Tuning a minibinder against a putative 3-methyladenine DNA glycosylase

The target was a putative 3-methyladenine DNA glycosylase from the Terrabacteria group. Its binding site consisted mostly of loops and neighbouring strands, where aromatic side chains sat among positively charged arginines.

Target sequence: MRLGRDFYTTTAYTLAQNLLGKVLCIIRNGKLERYRIIETEAYGGSVDKASHAYNYLRTNRNDAMYLIGGHLYVYFIYGMYYMLNISASVEENPEAVLIRALEPLQDIPPRSETNGPGKLCRKLGIDRSFNKLDLVTSDVMYIEDDGYQVKDIVQTKRINIDYAEEDKDRLWRFYIKDNPHVSRK

Starting binder, 71 residues long: MTKEEIYKLEERFLDDDVLDDLTKEDKDELKYTGASRTAERVKEKGIDDVDSVLDFFEEVSEKLVKEIRSR

Computed backbone of the complex, before any changes:
């Protein structure tokens, strides 16, 4: 069942956990591809020193974070890697969730790596044109609940945010325990 | 915008996880040299709004990663 607006309008902390085990669906070349979300990070918006929106920073790049929960925020780094985020919470509250890893649910030879945030975007063909895409209404990308039950979740620190002072220690990274597609343990 | 302000801005828009092939020293060079070269572009162009600074850094960082990887 496709997820509705209410699923995305929680805090990023809640959304990051609830996304685990959900199925990201994308239409590519007329074909449906399905990927289980297995690793996420929550970003707490204006109060989170690790967030692009810390202290209410608002740029042409990150203004998608201010949309009501369920919109994509896609940004580009090092001139070569895209990073996929989903807005959370209510409009004008710039909380968001980073998707760090996916498990492919179809047999695609040769197998591509989706065990990292840059890798998964490359595999799925996600680029800047996906920025601000609404997961509730889009015909090309959406998230479903297929009834998969997550047995164990590991909760730990977010990756590569040493600059975030005390916020680097928040346990706002979540992944499905023992899943081989997790980017880092 | 000063070099230091540019450096702090850039940190939030990076994810070193895609750079597993680089050493810590190389990653530090990317950040510090990246901010320095971005600051030069800001001074040269006379434009320092946040969006423009991030555009300059995106170009600078792409070139720097390629330089480091080519060593």
């Amino acid at each position: 069942m496709r997820l509705g607006r209410d699923f995305y309008t929680t805090t990023a902390y809640t959304l990051a956990q609830n996304l685990l085990g959900k199925v990201l669906c994308i239409i590519r070349n007329g074909k449906l591809e399905r990927y289980r979300i297995i690793e996420t990070e929550a970003y707490g918006g204006s109060v989170d020193k690790a967030s692009h929106a810390y202290n209410y920073l608002r740029t042409n790049r990150n203004d998608a974070m201010y949309l009501i929960g369920g919109h994509l925020y896609v940004y580009f780094i090092y001139g070569m890697y895209y990073m996929l985020n989903i807005s959370a919470s209510v409009e004008e509250n710039p909380e968001a969730v980073l998707i760090r890893a996916l498990e492919p649910l179809q047999d695609i030879p040769p197998r591509s790596e989706t065990n990292g945030p840059g890798k998964l975007c490359r595999k799925l063909g996600i680029d800047r044109s996906f920025n601000k895409l609404d997961l509730v209404t889009s015909d090309v990308m959406y998230i479903e609940d297929d009834g998969y039950q997550v047995k164990d979740i590991v909760q730990t620190k977010r990756i590569n945010i040493d600059y975030a002072e005390e916020d680097k220690d928040r346990l706002w990274r979540f992944y499905i325990k023992d899943n081989p597609h997790v980017s880092r343990k | 915008m000063t070099k230091e302000e540019i450096y702090k801005l850039e940190e939030r828009f990076l994810d070193d996880d895609v750079l597993d092939d680089l050493t810590k020293e190389d990653k530090d060079e990317l950040k510090y040299t990246g901010a320095s070269r971005t600051a030069e572009r800001v001074k040269e162009k006379g434009i320092d709004d946040v969006d423009s600074v991030l555009d300059f850094f995106e170009e600078v960082s792409e070139k720097l990663v390629k330089e480091i990887r080519s060593r």

Each mutant was built on the running best and compared with it. All structures and binding effects here came from computation, and none was measured.

1. The first mutant, L54Q/S61F, sent predicted binding sharply down. Both positions lay in the binder's third helix, where Leu54 had rested against target Arg61 and Ser61 against target Tyr78. The mutant could not be placed reliably on the target. Losing a nonpolar contact or forcing a ring into a serine-sized space could each have been responsible.

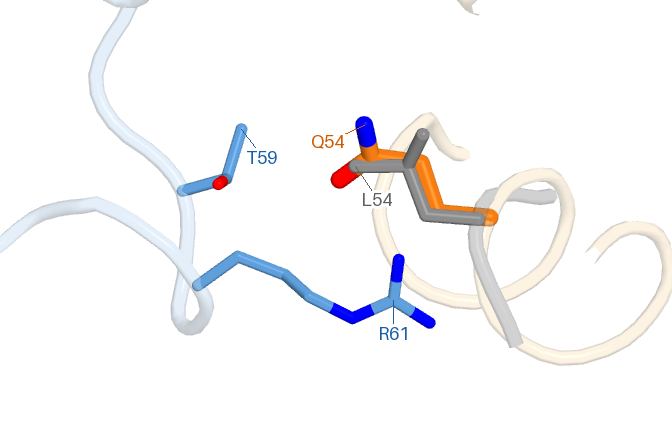
L54Q beside target Thr59 and Arg61, with the old side chain in gray, the new one in orange and target residues in blue. Only one of the repeated predictions is pictured each time, with dashes for its possible hydrogen bonds; the discussion ignores those that don't recur across predictions.

2. Versus the running best, still the starting design, L30A was predicted to be a much weaker binder. Leu30 had reached from the binder's second helix to target Tyr78, and with alanine no dependable bound arrangement emerged. A methyl group was probably too short to support that ring, though the leucine may also have steadied the binder's fold.

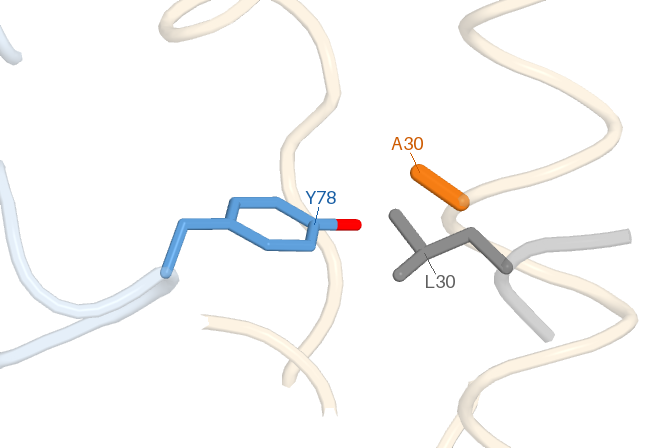
L30A next to target Tyr78.

3. According to the prediction, E58N made the binder better at holding the target, and it became the running best. In the third helix, Glu58 had formed salt bridges with target Arg61 and Arg128 and touched Phe76. Asparagine instead hydrogen-bonded to the target backbone at Phe76, Tyr78 and Gly79 and nestled against Ile77. An amide can donate hydrogen bonds as well as accept them, which apparently outweighed the lost charge pairing.

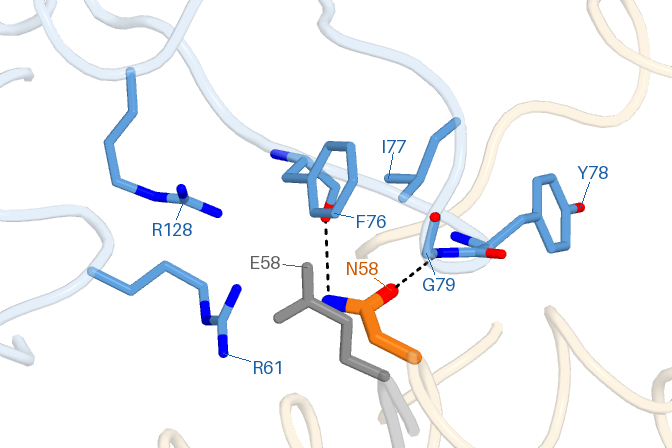
E58N among target Arg61, Phe76, Ile77, Tyr78, Gly79 and Arg128.

4. As a result of F57G, computed affinity roughly held, and the change was not kept. Binder Phe57, in the third helix, had leaned on target Tyr78, whereas glycine made no lasting contact. A new hydrogen bond from the backbone of binder Leu14 to that tyrosine may have compensated, or the phenyl ring may simply have contributed little.

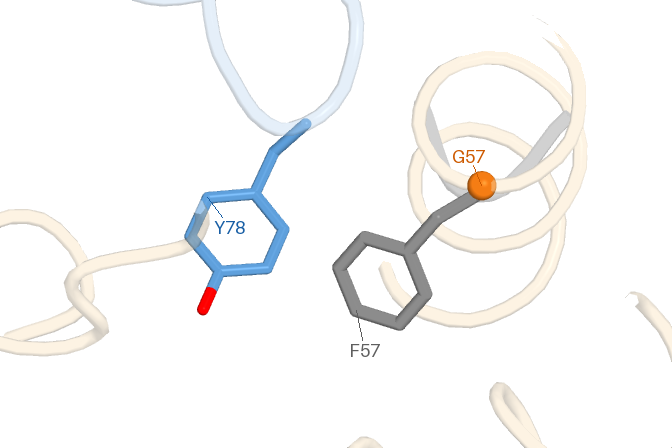
F57G near target Tyr78.

5. Under D16L/V50A, modelled affinity moved downward, so both changes were dropped. Position 16, in the loop after the binder's first helix, only grazed target Tyr78 and Asn160 with either side chain. In the third helix, Val50 had sat against target Thr59, which alanine scarcely reached. Binder Asp15 also lost its salt bridge to target Arg100, but the cost could not be divided between the changes.

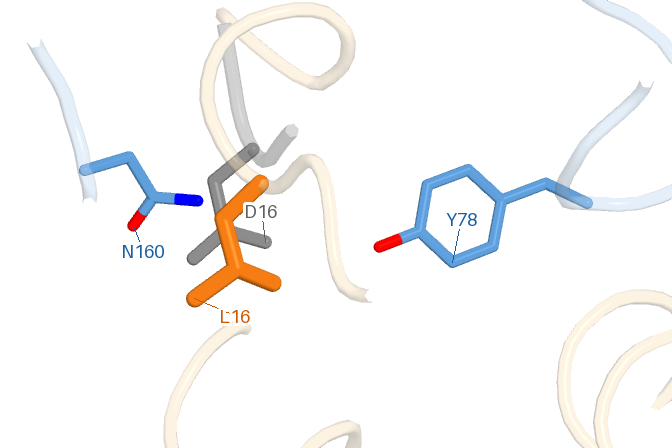
D16L with target Tyr78 and Asn160.

6. F13Y/L14M was predicted to render the binder more potent at binding the target, and the pair was carried forward. At the end of the first helix, Tyr13 retained phenylalanine's contacts with target His52 and Arg61, though not Leu57. In the adjoining loop, Met14 touched target Tyr78, where leucine had also touched Ile77. These contacts did not explain the gain, and neither change was tested alone.

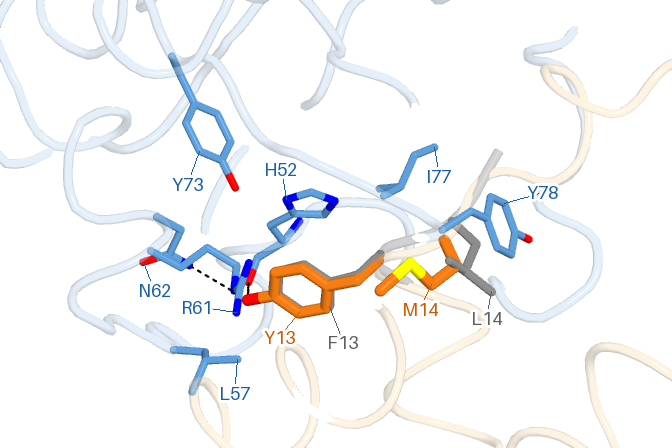
F13Y/L14M amid target His52, Leu57, Arg61, Asn62, Tyr73, Ile77 and Tyr78.

7. With Y13F/E40D/N58E/E62K in the binder, expected binding went far down. Binder Glu58 regained salt bridges to target Arg61 and Arg128 but surrendered asparagine's bonds to the target backbone, a plausible source of the damage. Binder Phe13 lost touch with target Arg61, and Lys62, in the third helix, lacked the earlier backbone hydrogen bond to target Tyr78. Position 40, in the second helix, stayed off the interface. None of the changes was kept.

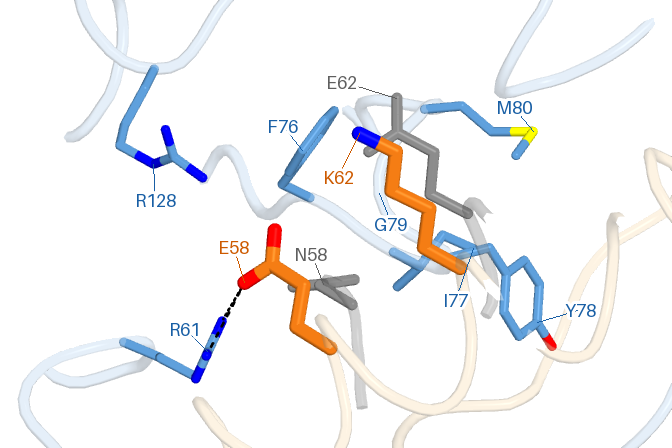
N58E/E62K with target Arg61, Phe76, Tyr78, Gly79, Met80 and Arg128.

8. Against the running best, D16L alone was probably the weaker binder, by the prediction, and was set aside. Both side chains at this loop position merely brushed target Tyr78 and Asn160, so the contacts offered no clear reason. Aspartate may have suited the loop's shape or its exposure to water better than leucine did.

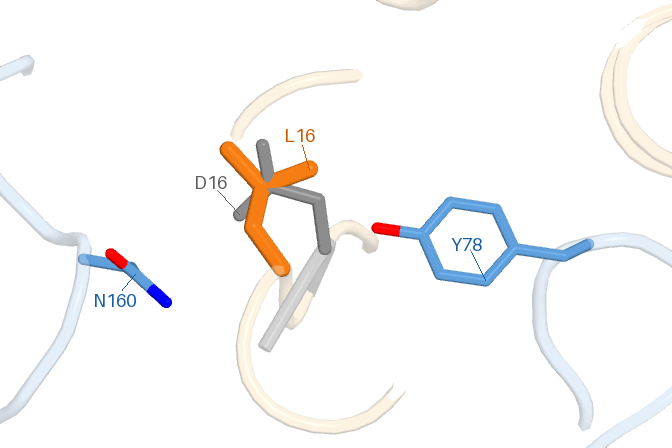
D16L alongside target Tyr78 and Asn160.

9. The prediction had R12L/D51W making the binder far worse at holding the target. In the first helix, Arg12 had lain against target Tyr54 and Tyr163. In the third, Asp51 had hydrogen-bonded to target Thr59 and the backbone of Asn60 and Arg61, while pairing with the charge of Arg61. The mutant found no convincing placement. Tryptophan could hardly reproduce that compact polar network, although losing the arginine may also have mattered.

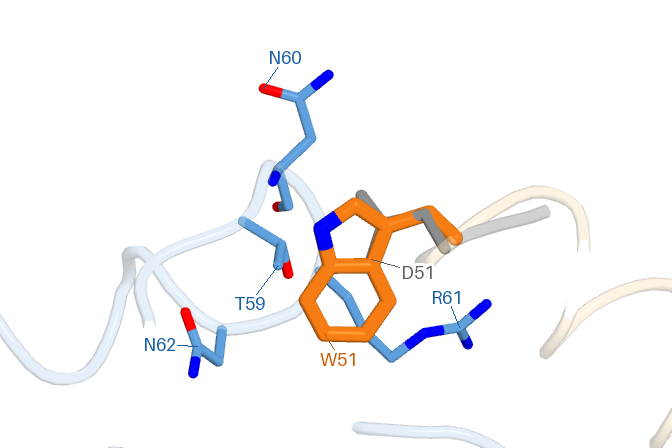
D51W laid onto the earlier design's pose, beside target Thr59, Asn60, Arg61 and Asn62.

10. As a result of N58E/E62K, predicted affinity decreased greatly, so the pair was damaging even without the other changes of mutant 7. Binder Lys62 preserved the backbone bond to target Tyr78 this time. Binder Glu58 paired with target Arg61 but again lacked the hydrogen bonds to the target backbone. Together with mutant 3, that pointed to the missing asparagine as the likelier cause.

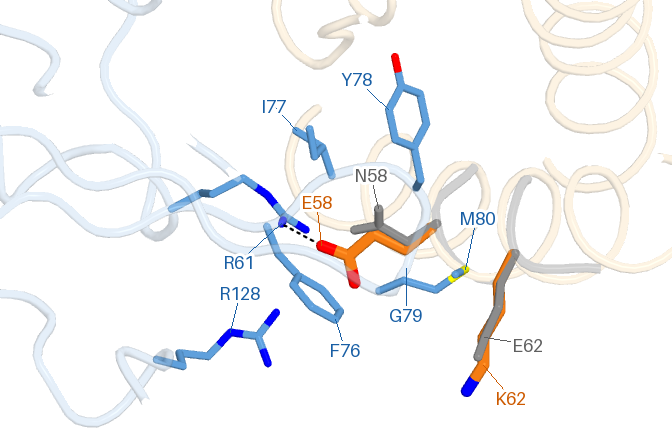
N58E/E62K facing target Arg61, Arg128 and the stretch from Phe76 to Met80.

11. Under E10A/T33R/F57Y/E62K, computed affinity moved upward, and all four changes entered the running best. Binder positions 10 and 33, in the first and second helices, had no persistent target contact before or after. Binder Tyr57 met target Tyr78 more lightly than phenylalanine had, and Lys62 stayed against target Gly79 while losing the contacts with Tyr78 and Met80. The interface gave no evident explanation, but lysine at 62 was acceptable in this company.

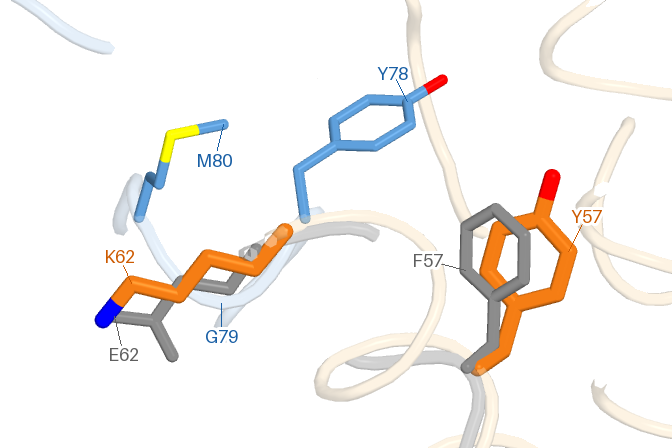
F57Y/E62K near target Tyr78, Gly79 and Met80.

12. E11Q/M14I/D15H/Y57F was expected to leave the binder much less potent at binding the target. In the running best, Met14 touched target Ile77 and Tyr78 and bonded to the latter through its backbone; isoleucine kept only the packing against Tyr78. Binder His15 stayed on target Met83 and also reached Leu98. Binder Gln11 still met target Tyr163, while Phe57 made no stable contact. Branching at 14, or added bulk and lost charge at 15, may have unsettled the loop.

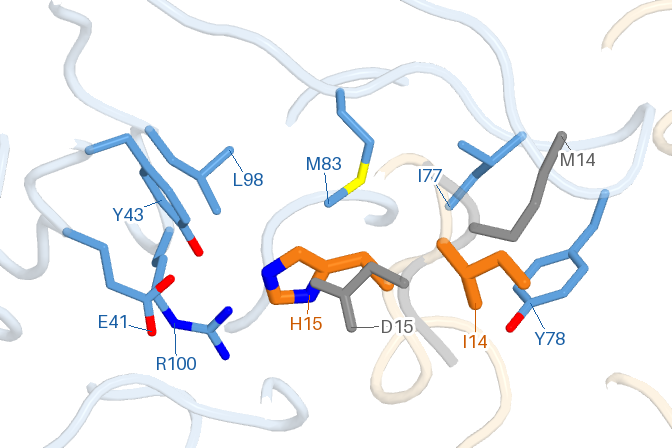
M14I/D15H among target Ile77, Tyr78, Met83, Leu98 and Arg100.

13. Making M14W/K62W drove predicted binding steeply down. Binder Trp14 retained contact with target Tyr78 but lost the hydrogen bond to it and the contact with Ile77. Binder Trp62 added a contact with target Met80, while Arg12 lost its bonds to the target backbone at Lys49 and Ser51. One or both large rings may have shifted how the binder sat.

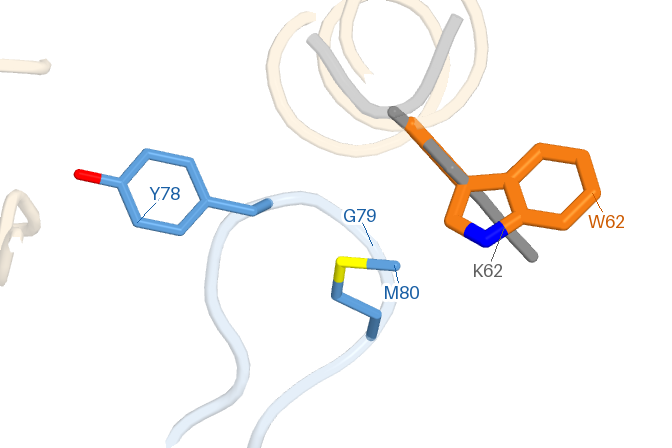
K62W beside target Tyr78, Gly79 and Met80.

14. Compared with the running best, D15S/V18S was modelled as the weaker binder. In the binder's loop, Val18 had filled a hydrophobic patch formed by target Ile77, Tyr78, Tyr81 and Met83, of which serine reached only Tyr81. Binder Ser15 also gave up aspartate's contact with target Met83. Small polar side chains probably covered this patch poorly, though their separate effects were unknown.

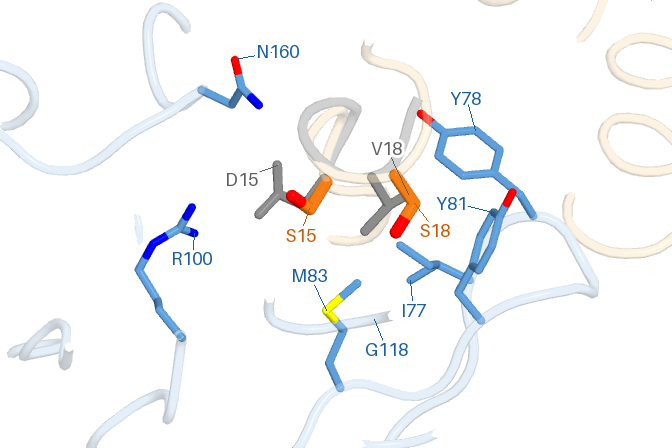
D15S/V18S with target Ile77, Tyr78, Tyr81, Met83, Arg100 and Asn160.

15. According to the prediction, R12W/D15S/L54D/N58F made the binder far worse at holding the target. No trustworthy complex emerged. The changes removed the side chains of binder Arg12 and Asn58, both bonded to the target backbone, along with those of Asp15 and Leu54, which had rested on target Met83 and Arg61 respectively. Replacing polar anchors with bulky rings was a plausible cause, but no single change could be blamed.

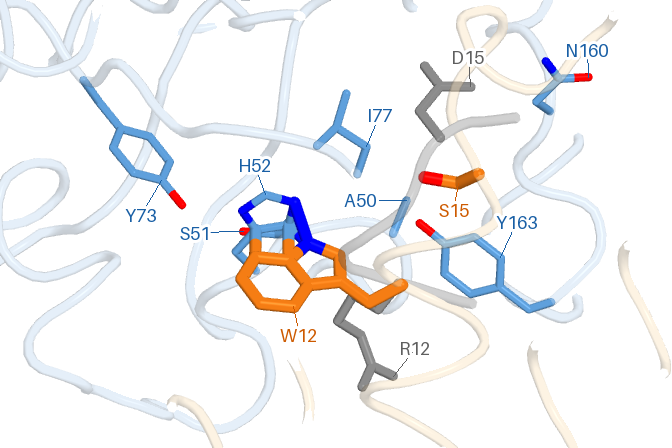
R12W/D15S near target Ser51, His52, Ile77, Asn160 and Tyr163.

16. As a result of L30F, expected affinity decreased sharply. Phenylalanine still touched target Tyr78, but binder Val18 lost contact with target Met83, and binder Leu19 with target Tyr81. The larger ring may have displaced the binder's loop. Since alanine had also fared badly, position 30 seemed to need leucine's size and shape.

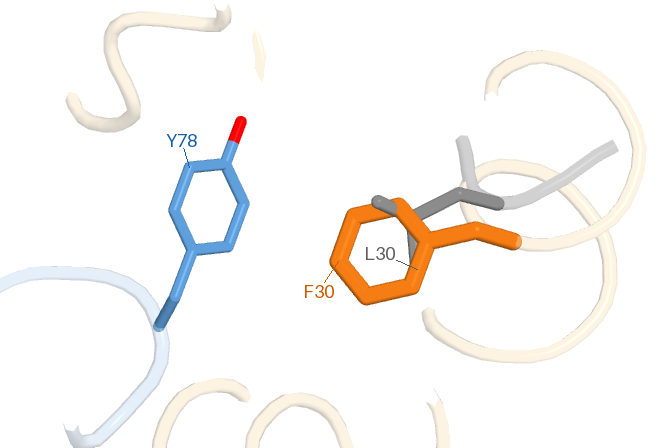
L30F against target Tyr78.

The best design overall was mutant 11, carrying E10A/F13Y/L14M/T33R/F57Y/E58N/E62K, and it was predicted to bind far better than the start.

Final sequence: MTKEEIYKLAERYMDDDVLDDLTKEDKDELKYRGASRTAERVKEKGIDDVDSVLDFYNEVSKKLVKEIRSR

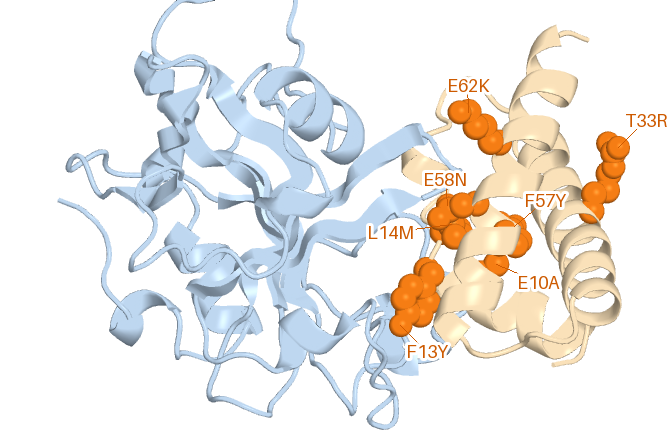
The whole final complex, with the target in pale blue, the binder in pale orange and side chains that differ from the start as orange spheres.

For this target, the predictions favored a binder that wrapped around target Tyr78 and its neighbours. On the binder, the clearest preferences were asparagine at 58, to bond with the target backbone, and leucine at 30, to support the ring. Combined changes suggested hydrophobic Val18 and Leu54, flexible Met14, aromatic Tyr13 and small Ser61, while position 57 was forgiving.

Around that centre, the favored design had polar anchors: binder Arg12 at the target loop around Ser51, binder Asp51 at target Thr59 to Arg61, and binder Asp17, never varied, at target Arg100 and Arg184. The predictions argued against glutamate at binder position 58, alanine or phenylalanine at 30, and leucine in place of Asp16. More tentatively, since these came only in combinations, they discouraged bulky aromatics at binder positions 12, 14, 51, 58, 61 and 62.